The target was a DUF7673 domain-containing protein.

Target sequence: MPEDQLKNTLDELFQYQTERPAIRKAGIDALVRLVPVALRDTGQSGVVARFLLGLYNGPAHPFDLTELRRLDVGLFDDFIAVLRLDNTPEQEVHTYLPNGDAIWQELRGNWA

Starting nanobody, numbered sequentially along the chain: EVQLVESGGGLVQAGGSLRLSCVASGIIVEESFMAWYRQPPGNERDWVATIYDDITTYADSVKGRFTVSRDNAKNTLYLQMNSLEPEDTATYYCWDAFKKIWGQGTLVTVSS

Predicted structure:
């Protein structure tokens, strides 16, 4: 590996480790805001539910990116926070929340 | 039978405080995914705060002024509202995400 490429790789790993605690907290807080929205029966509930299910099982729950246009700004920002958390996944998305299996089982029952 | 009953609303001067209660029956508040919403006169219900396990989240408009908590022995959810502003005037509802049950609401009026 060329020396410049190795240095750039090491710099990226250091930045990742520095930023990760804040990304994790913001993503988990966003999940706690999104789950109740997905469990309601409003115009945005289906979009949020399909997003959460898609992160859990993409092949079973494909997500249409144009649905992002239907979100209020606050919900869109929450999606971005979750995507940052899941972009380099340390664990399955549902395991970030206590009793996450039960939460996602409820989502599948309502929206699958 | 699941029932949520809010109380503690009333008339308060700007800058004042109120504590709302939501007494639950038919569910265990400690195990529930619960939220506070508010509906200003002539408007839609807006999300205020959510609690699940030990994770709490707040709408930007109330962050730092409102605190959600619970008393498991009394099976009751609370919303402590400080530094109240006229824009906080609304009917406040508690909601259980798993059972999809709303309380009947309690009116908070903040006068200038």
């Amino acid at each position: 590996m060329p020396e410049d490429q190795l240095k750039n790789t090491l710099d990226e790993l250091f930045q990742y480790q520095t930023e990760r605690p804040a990304i994790r907290k913001a993503g988990i807080d966003a999940l706690v805001r999104l789950v109740p929205v997905a469990l309601r029966d409003t115009g945005q509930s289906g979009v949020v539910a399909r997003f959460l299910l898609g992160l859990y099982n993409g092949p079973a729950h494909p997500f249409d990116l144009t649905e992002l246009r239907r979100l209020d700004v606050g919900l869109f920002d929450d999606f971005i926070a979750v995507l940052r958390l899941d972009n380099t996944p340390e664990q399955e998305v549902h395991t970030y929340l206590p009793n996450g299996d039960a939460i996602w089982q409820e989502l599948r029952g309502n929206w699958a | 039978e699941v029932q949520l009953v809010e109380s503690g609303g009333g008339l308060v001067q700007a800058g004042g405080s109120l504590r709302l209660s939501c007494v639950a029956s038919g569910i265990i508040v400690e195990e529930s995914f619960m939220a506070w919403y508010r509906q200003p006169p002539g408007n839609e219900r807006d999300w205020v705060a959510t609690i699940y396990d030990d994770i709490t989240t707040y709408a930007d408009s109330v962050k730092g002024r409102f605190t959600v908590s619970r008393d498991n022995a009394k099976n009751t959810l609370y919303l402590q509202m400080n530094s109240l502003e006229p824009e906080d005037t609304a009917t406040y509802y508690c909601w259980d995400a798993f059972k999809k049950i709303w309380g009947q609401g309690t009116l908070v009026t903040v006068s200038s």

All structures and binding effects described here are predictions from modelled interfaces, and none was measured.

The first design changed I to Y at position 55, in the nanobody's CDR2, and was predicted to impair binding. The original I55 rested against V32 on a target helix, a pairing of aliphatic side chains. With tyrosine there, the complex could not be modelled with confidence, so there were no reliable new contacts to inspect. A long aromatic side chain with a polar tip may have been awkward to fit beside V32. The starting sequence remained the working design.

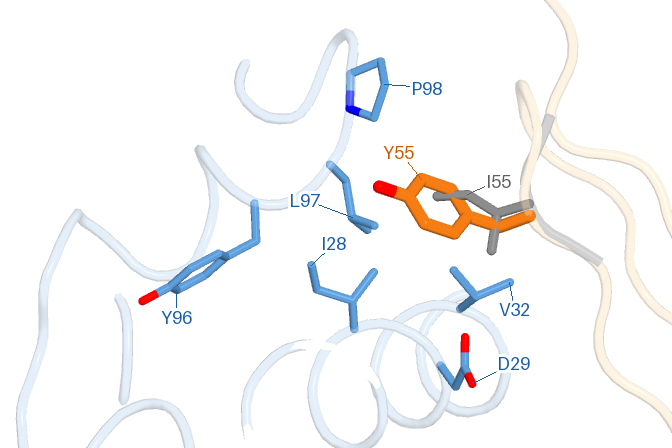
The mutation I to Y at position 55 is shown near target D29, V32 and L97, with the old side chain in gray, the new one in orange and target residues in blue. Here and below, any dashes link polar atoms that lie close in one sampled model; the discussion ignores those that don't recur across predictions.

The next design changed I to V at position 55. Predicted affinity fell sharply, and the mutation was not kept. Valine retains the branched, nonpolar character of isoleucine but is shorter by a methylene group, which could have loosened the contact with target V32. No dependable binding geometry emerged, however, and the original contact alone did not explain so large a loss from so small a change.

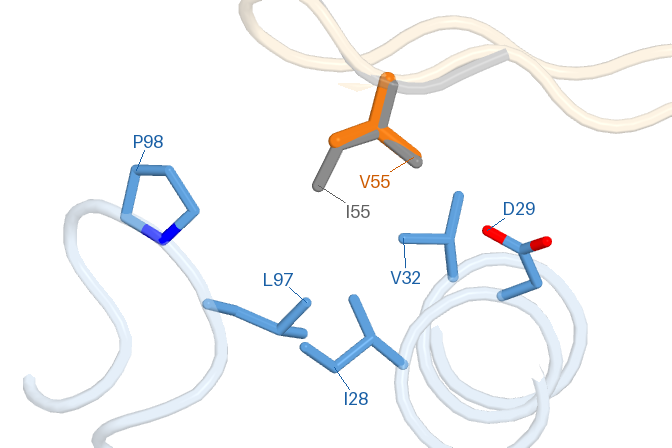
The mutation I to V at position 55, laid onto the earlier design's pose, is shown near target I28, D29 and V32.

In CDR1, a design with F to L at position 33 underperformed in silico. The nanobody's F33 lay against a hydrophobic patch formed by target V32, V35, P36 and I103, all of them helical residues. Leucine is also hydrophobic, but it lacks the broad, flat face of a phenyl ring and probably could not cover the same surface. Its placement was too uncertain to check this, and F33 stayed.

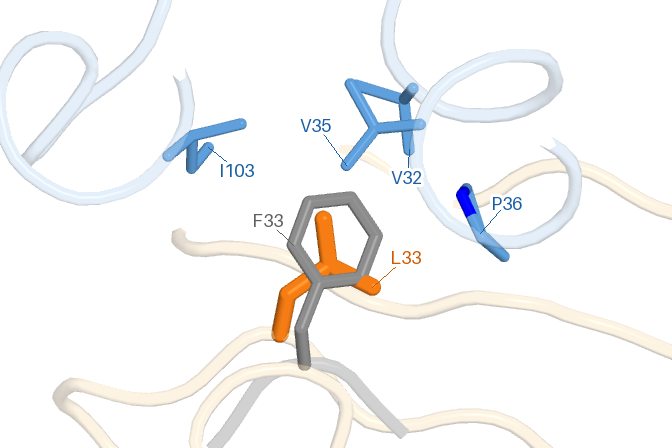
The mutation F to L at position 33 is shown with target V32, V35, P36 and I103.

Changing Y to E at position 52, in CDR2, was predicted to impair binding severely. Y52 had done two jobs: it formed a hydrogen bond to the backbone of P98 in a target loop, and it packed against that proline and target I103. The glutamate design yielded no trustworthy model of the complex. A likely difficulty was that glutamate removed the ring and brought a negative charge to a largely nonpolar surface, where shedding its water would be costly.

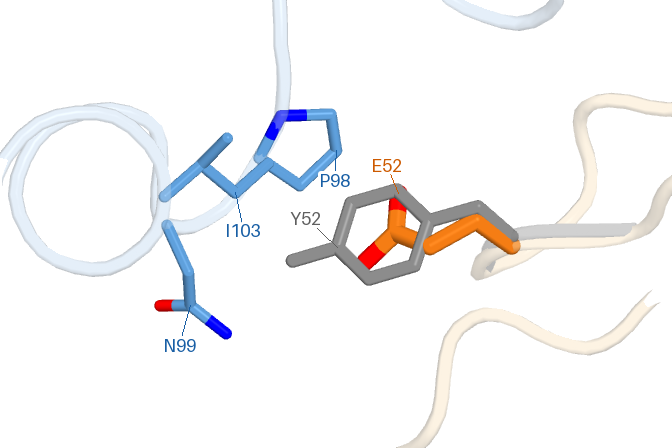
The mutation Y to E at position 52, laid onto the earlier design's pose, is shown with target P98, N99 and I103.

Predicted affinity also dropped steeply with Y to V at position 52, and the binding mode was again unresolved. Valine carries no charge, so charge could not be the whole explanation at this position. It is much shorter than tyrosine and has no side-chain group that can hydrogen bond, so it presumably gave up both the link to the target's P98 backbone and much of the packing on I103.

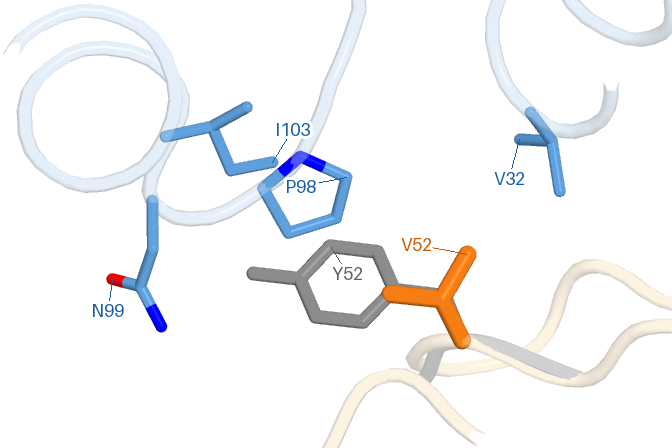
The mutation Y to V at position 52, laid onto the earlier design's pose, is shown with target V32, P98 and I103.

A design with Y to F at position 52 underperformed by a wide margin in silico. This was an informative comparison, because phenylalanine keeps the ring and lacks only the hydroxyl. The result suggested that the hydrogen bond to the backbone of target P98 mattered in its own right, perhaps by fixing CDR2 against the target loop. That remained an inference, since the mutant could not be placed reliably. The working design was still the starting sequence.

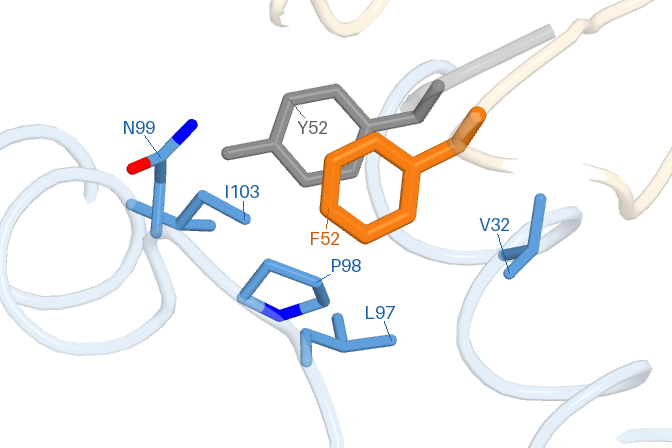
The mutation Y to F at position 52 is shown with target L97, P98, N99 and I103.

In CDR3, F to M at position 98 was predicted to improve binding greatly. The nanobody's F98 had touched target L39 and I103. Methionine kept the I103 contact, left L39 and lay against E106 instead, while over in CDR2, T57 lost its contact with target V32. The gain therefore seemed to come from a better fit more than from added contact. Methionine is hydrophobic but slender and flexible, and it may have followed the helix bearing I103 and E106 more comfortably than a rigid ring. This mutant became the working design.

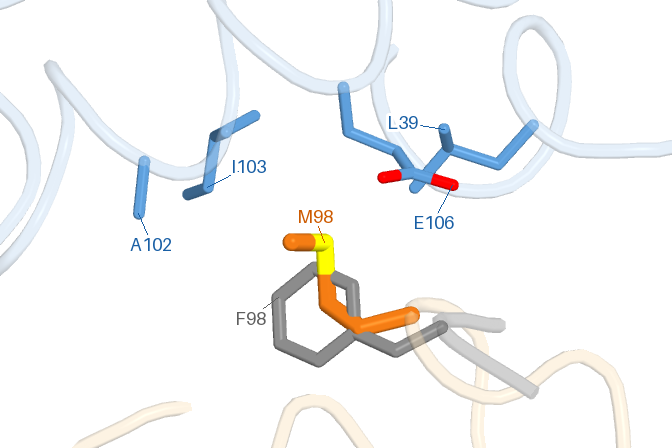
The mutation F to M at position 98 is shown with target L39, A102, I103 and E106.

On that background, T to F at position 50 caused a large fall in predicted affinity. In the working design this CDR2 threonine only grazed target V32 and P36. A light contact does not necessarily mean there is room to fill, and the nanobody's F33 had occupied the same patch from the start. A second ring may have crowded it, although the modelled complex was too uncertain to show a clash. T50 was retained.

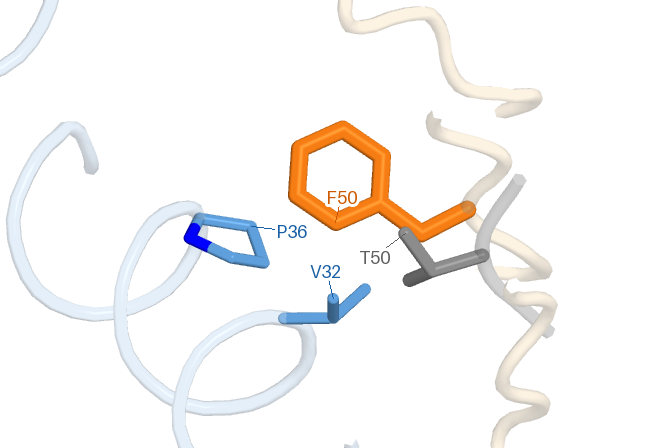
The mutation T to F at position 50 is shown with target V32 and P36.

The design with M to S at position 98 fared far worse in silico than the working design. Methionine had reached target I103 and E106, whereas the serine mutant gave no credible bound arrangement. Serine is short and polar, and would be expected to leave that surface uncovered. Taken with the phenylalanine comparison, this suggested that the position needed nonpolar reach as well as flexibility, and that simply removing bulk was not enough. M98 stayed.

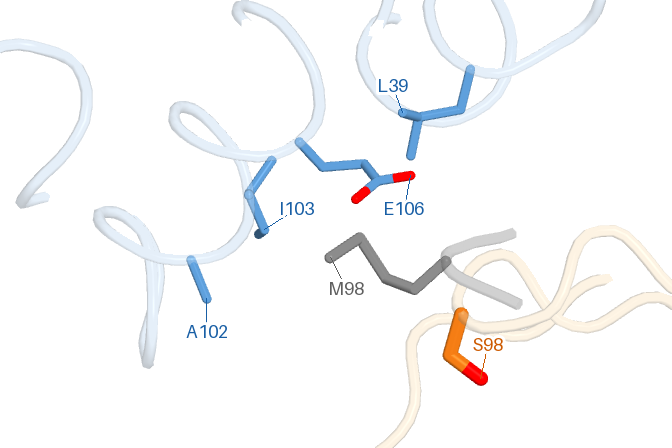
The mutation M to S at position 98, laid onto the earlier design's pose, is shown with target L39, I103 and E106.

Nearby in CDR3, K to S at position 100 was predicted to weaken binding substantially. In the working design, K100 formed a salt bridge with target E106 and a hydrogen bond to N110, one turn further along the same helix. Neither had been a feature of the starting interface, so the methionine mutation may also have helped by letting this lysine engage. Serine has neither the charge nor the length to stand in for it, which plausibly explained the loss, though the mutant's position on the target was left uncertain.

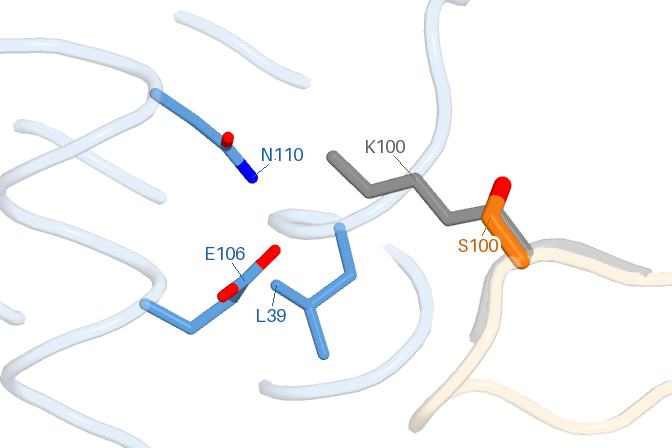
The mutation K to S at position 100, laid onto the earlier design's pose, is shown with target L39, E106 and N110.

With Y to W at position 52, predicted affinity fell a long way. Tryptophan offers both an aromatic surface and a hydrogen-bond donor, but its ring system is wider and its donor sits in a different place from the tyrosine hydroxyl. It probably could not reach the backbone of target P98 while also fitting against I103. No reliable structure was obtained, and the mutation was discarded.

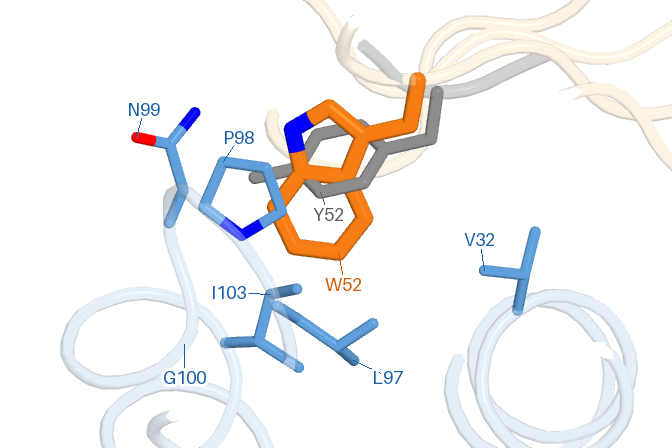
The mutation Y to W at position 52 is shown with target L97, P98, N99 and I103.

A design carrying D to F at position 53, in CDR2, outperformed the working design in silico. Both the old aspartate and the new phenylalanine packed against target P98, so the partner stayed the same while the chemistry changed. Proline presents a nonpolar ring that offers little to a carboxylate, and aromatic side chains often stack well against it. That better match was the likely source of the gain. The working design now carried F53 together with M98.

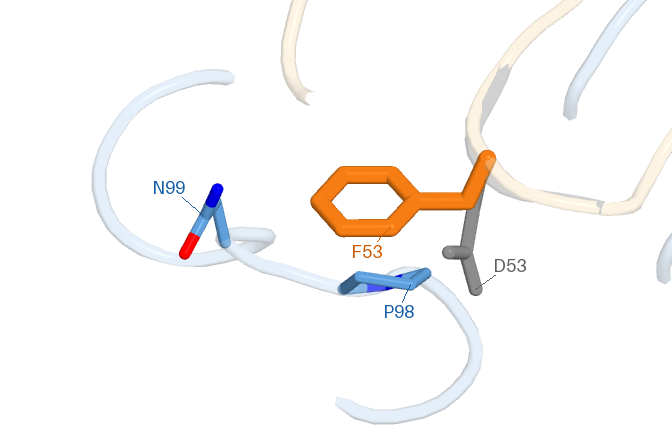
The mutation D to F at position 53 is shown with target P98 and N99.

Replacing K with V at position 100 was predicted to impair binding strongly. The salt bridge to target E106 and the hydrogen bond to N110 both disappeared, and valine made only a glancing contact with target L39. A small hydrophobic touch apparently could not make up for the lost polar interactions, and the lysine was kept.

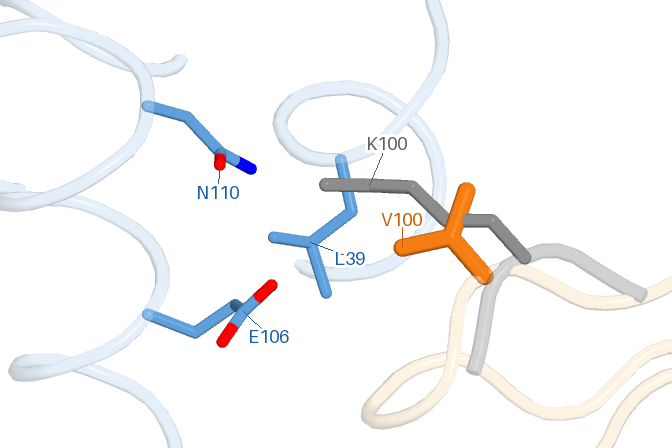
The mutation K to V at position 100 is shown with target L39, E106 and N110.

The mutation Y to S at position 52 brought a steep decline in predicted affinity and left no well-defined complex. Serine keeps a hydroxyl, but holds it close to the nanobody's backbone, probably too far from target P98, and has no ring to lay against I103. Alongside the phenylalanine result, this suggested that neither the ring nor a hydroxyl was sufficient alone. The site appeared to need a hydroxyl held at the end of a ring.

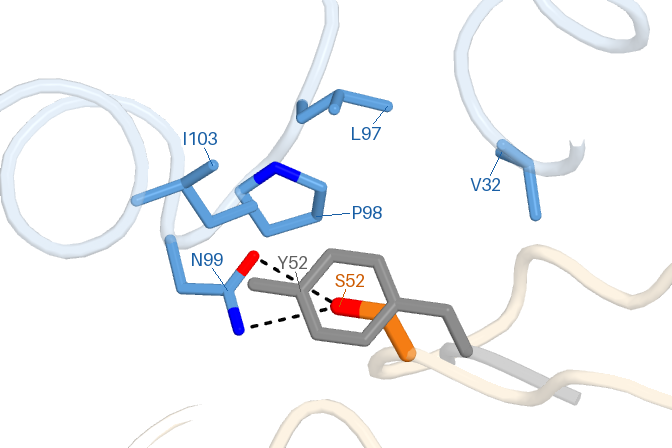
The mutation Y to S at position 52 is shown with target L97, P98, N99 and I103.

The mutation I to V at position 55 was then tried on the working design containing F53 and M98, and predicted affinity was essentially unchanged. Valine preserved the contact with target V32 and also touched D29. The same mutation had been very damaging in silico on the starting sequence, and the contacts did not explain the difference. The improved interface may have been more tolerant of a small change, a reminder that a result on one background need not transfer to another. With no gain, I55 stayed.

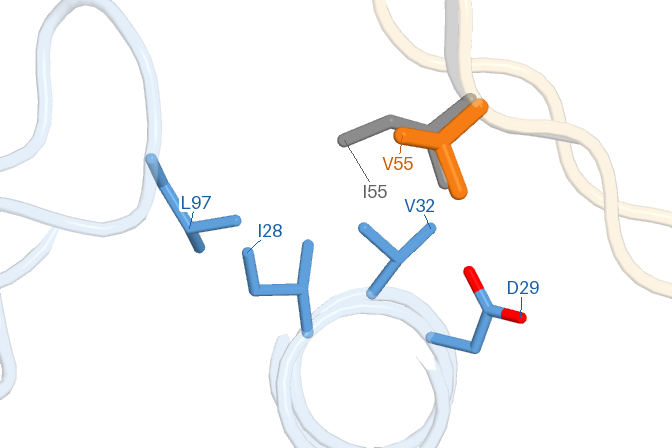
The mutation I to V at position 55 is shown with target I28, D29, V32 and L97.

A design with K to N at position 100 underperformed the working design in silico. Asparagine can form hydrogen bonds, but it is neutral and shorter than lysine, and it made no persistent contact with the target in place of those to E106 and N110. The loss was milder than with serine or valine, for reasons the contacts did not reveal. All of these replacements pointed to the value of a long, positively charged side chain here.

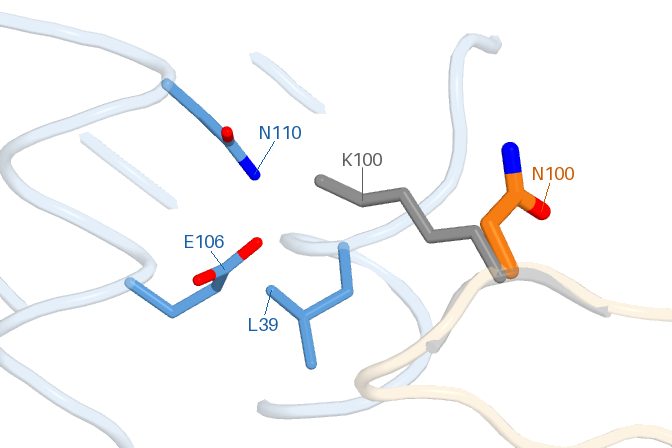
The mutation K to N at position 100 is shown with target L39, E106 and N110.

Predicted affinity rose with T to V at position 57, in CDR2. Threonine and valine have nearly the same shape, with a methyl group replacing the hydroxyl, and both packed against target D29 and R33. Although those residues are charged, their side chains also contain nonpolar carbons. The threonine had shown no hydrogen bond to the target, so valine may have made the same contact without the cost of partly burying a hydroxyl. The mutation was carried into the working design.

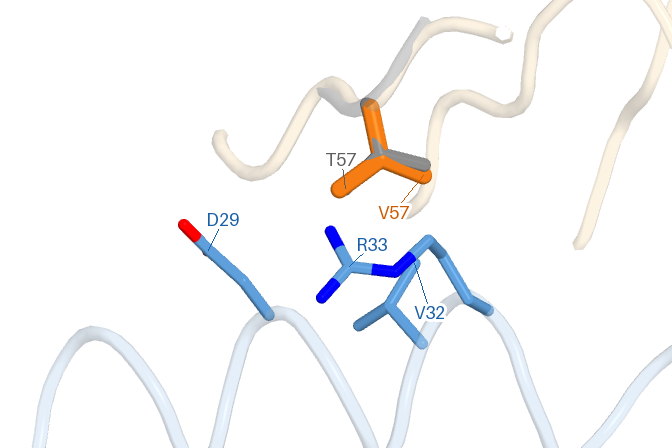
The mutation T to V at position 57 is shown with target D29, V32 and R33.

That design was the best overall. It combined F to M at position 98, D to F at position 53 and T to V at position 57, and it far outperformed the starting nanobody in silico, with a confidently modelled interface.

Final sequence: EVQLVESGGGLVQAGGSLRLSCVASGIIVEESFMAWYRQPPGNERDWVATIYFDITVYADSVKGRFTVSRDNAKNTLYLQMNSLEPEDTATYYCWDAMKKIWGQGTLVTVSS

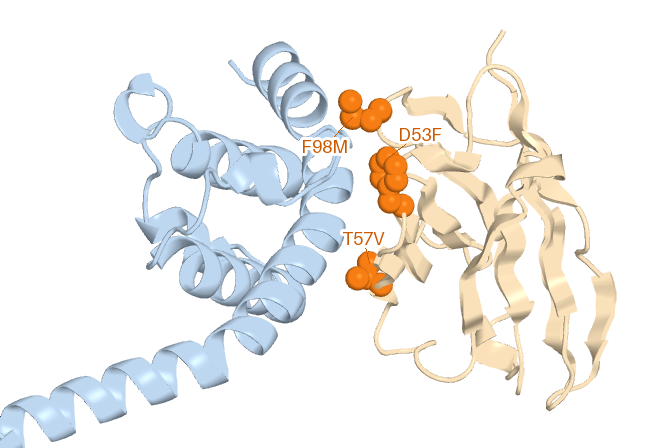
The whole final complex is shown with the target in pale blue, the nanobody in pale orange and the side chains that differ from the start as orange spheres.

For this target, the predictions favored a mostly hydrophobic interface with precisely placed polar anchors. The target's patch of V32, V35, P36 and I103 was best served by the phenylalanine at nanobody position 33, with the small T50 and aliphatic I55 beside V32. The target's P98 loop called for tyrosine at position 52, supplying both packing and a backbone hydrogen bond, and preferred phenylalanine to aspartate at position 53. Along the helix bearing target I103 and E106, the models favored flexible, nonpolar methionine at position 98 and lysine at position 100, whose salt bridge to E106 persisted in the final complex. Valine suited position 57, against target D29 and R33.

The nanobody's W95 and A97 also lay against target P36, with W95 extending to L39 and R40, while the framework residues Y37 and W102 met R40 and W47 met R33. These positions were never varied, so their preferences remained unknown. The predictions argued against any tested replacement of Y52, bulky rings at positions 50 and 55, leucine at position 33, a short polar residue at position 98, and loss of the long, positive side chain at position 100.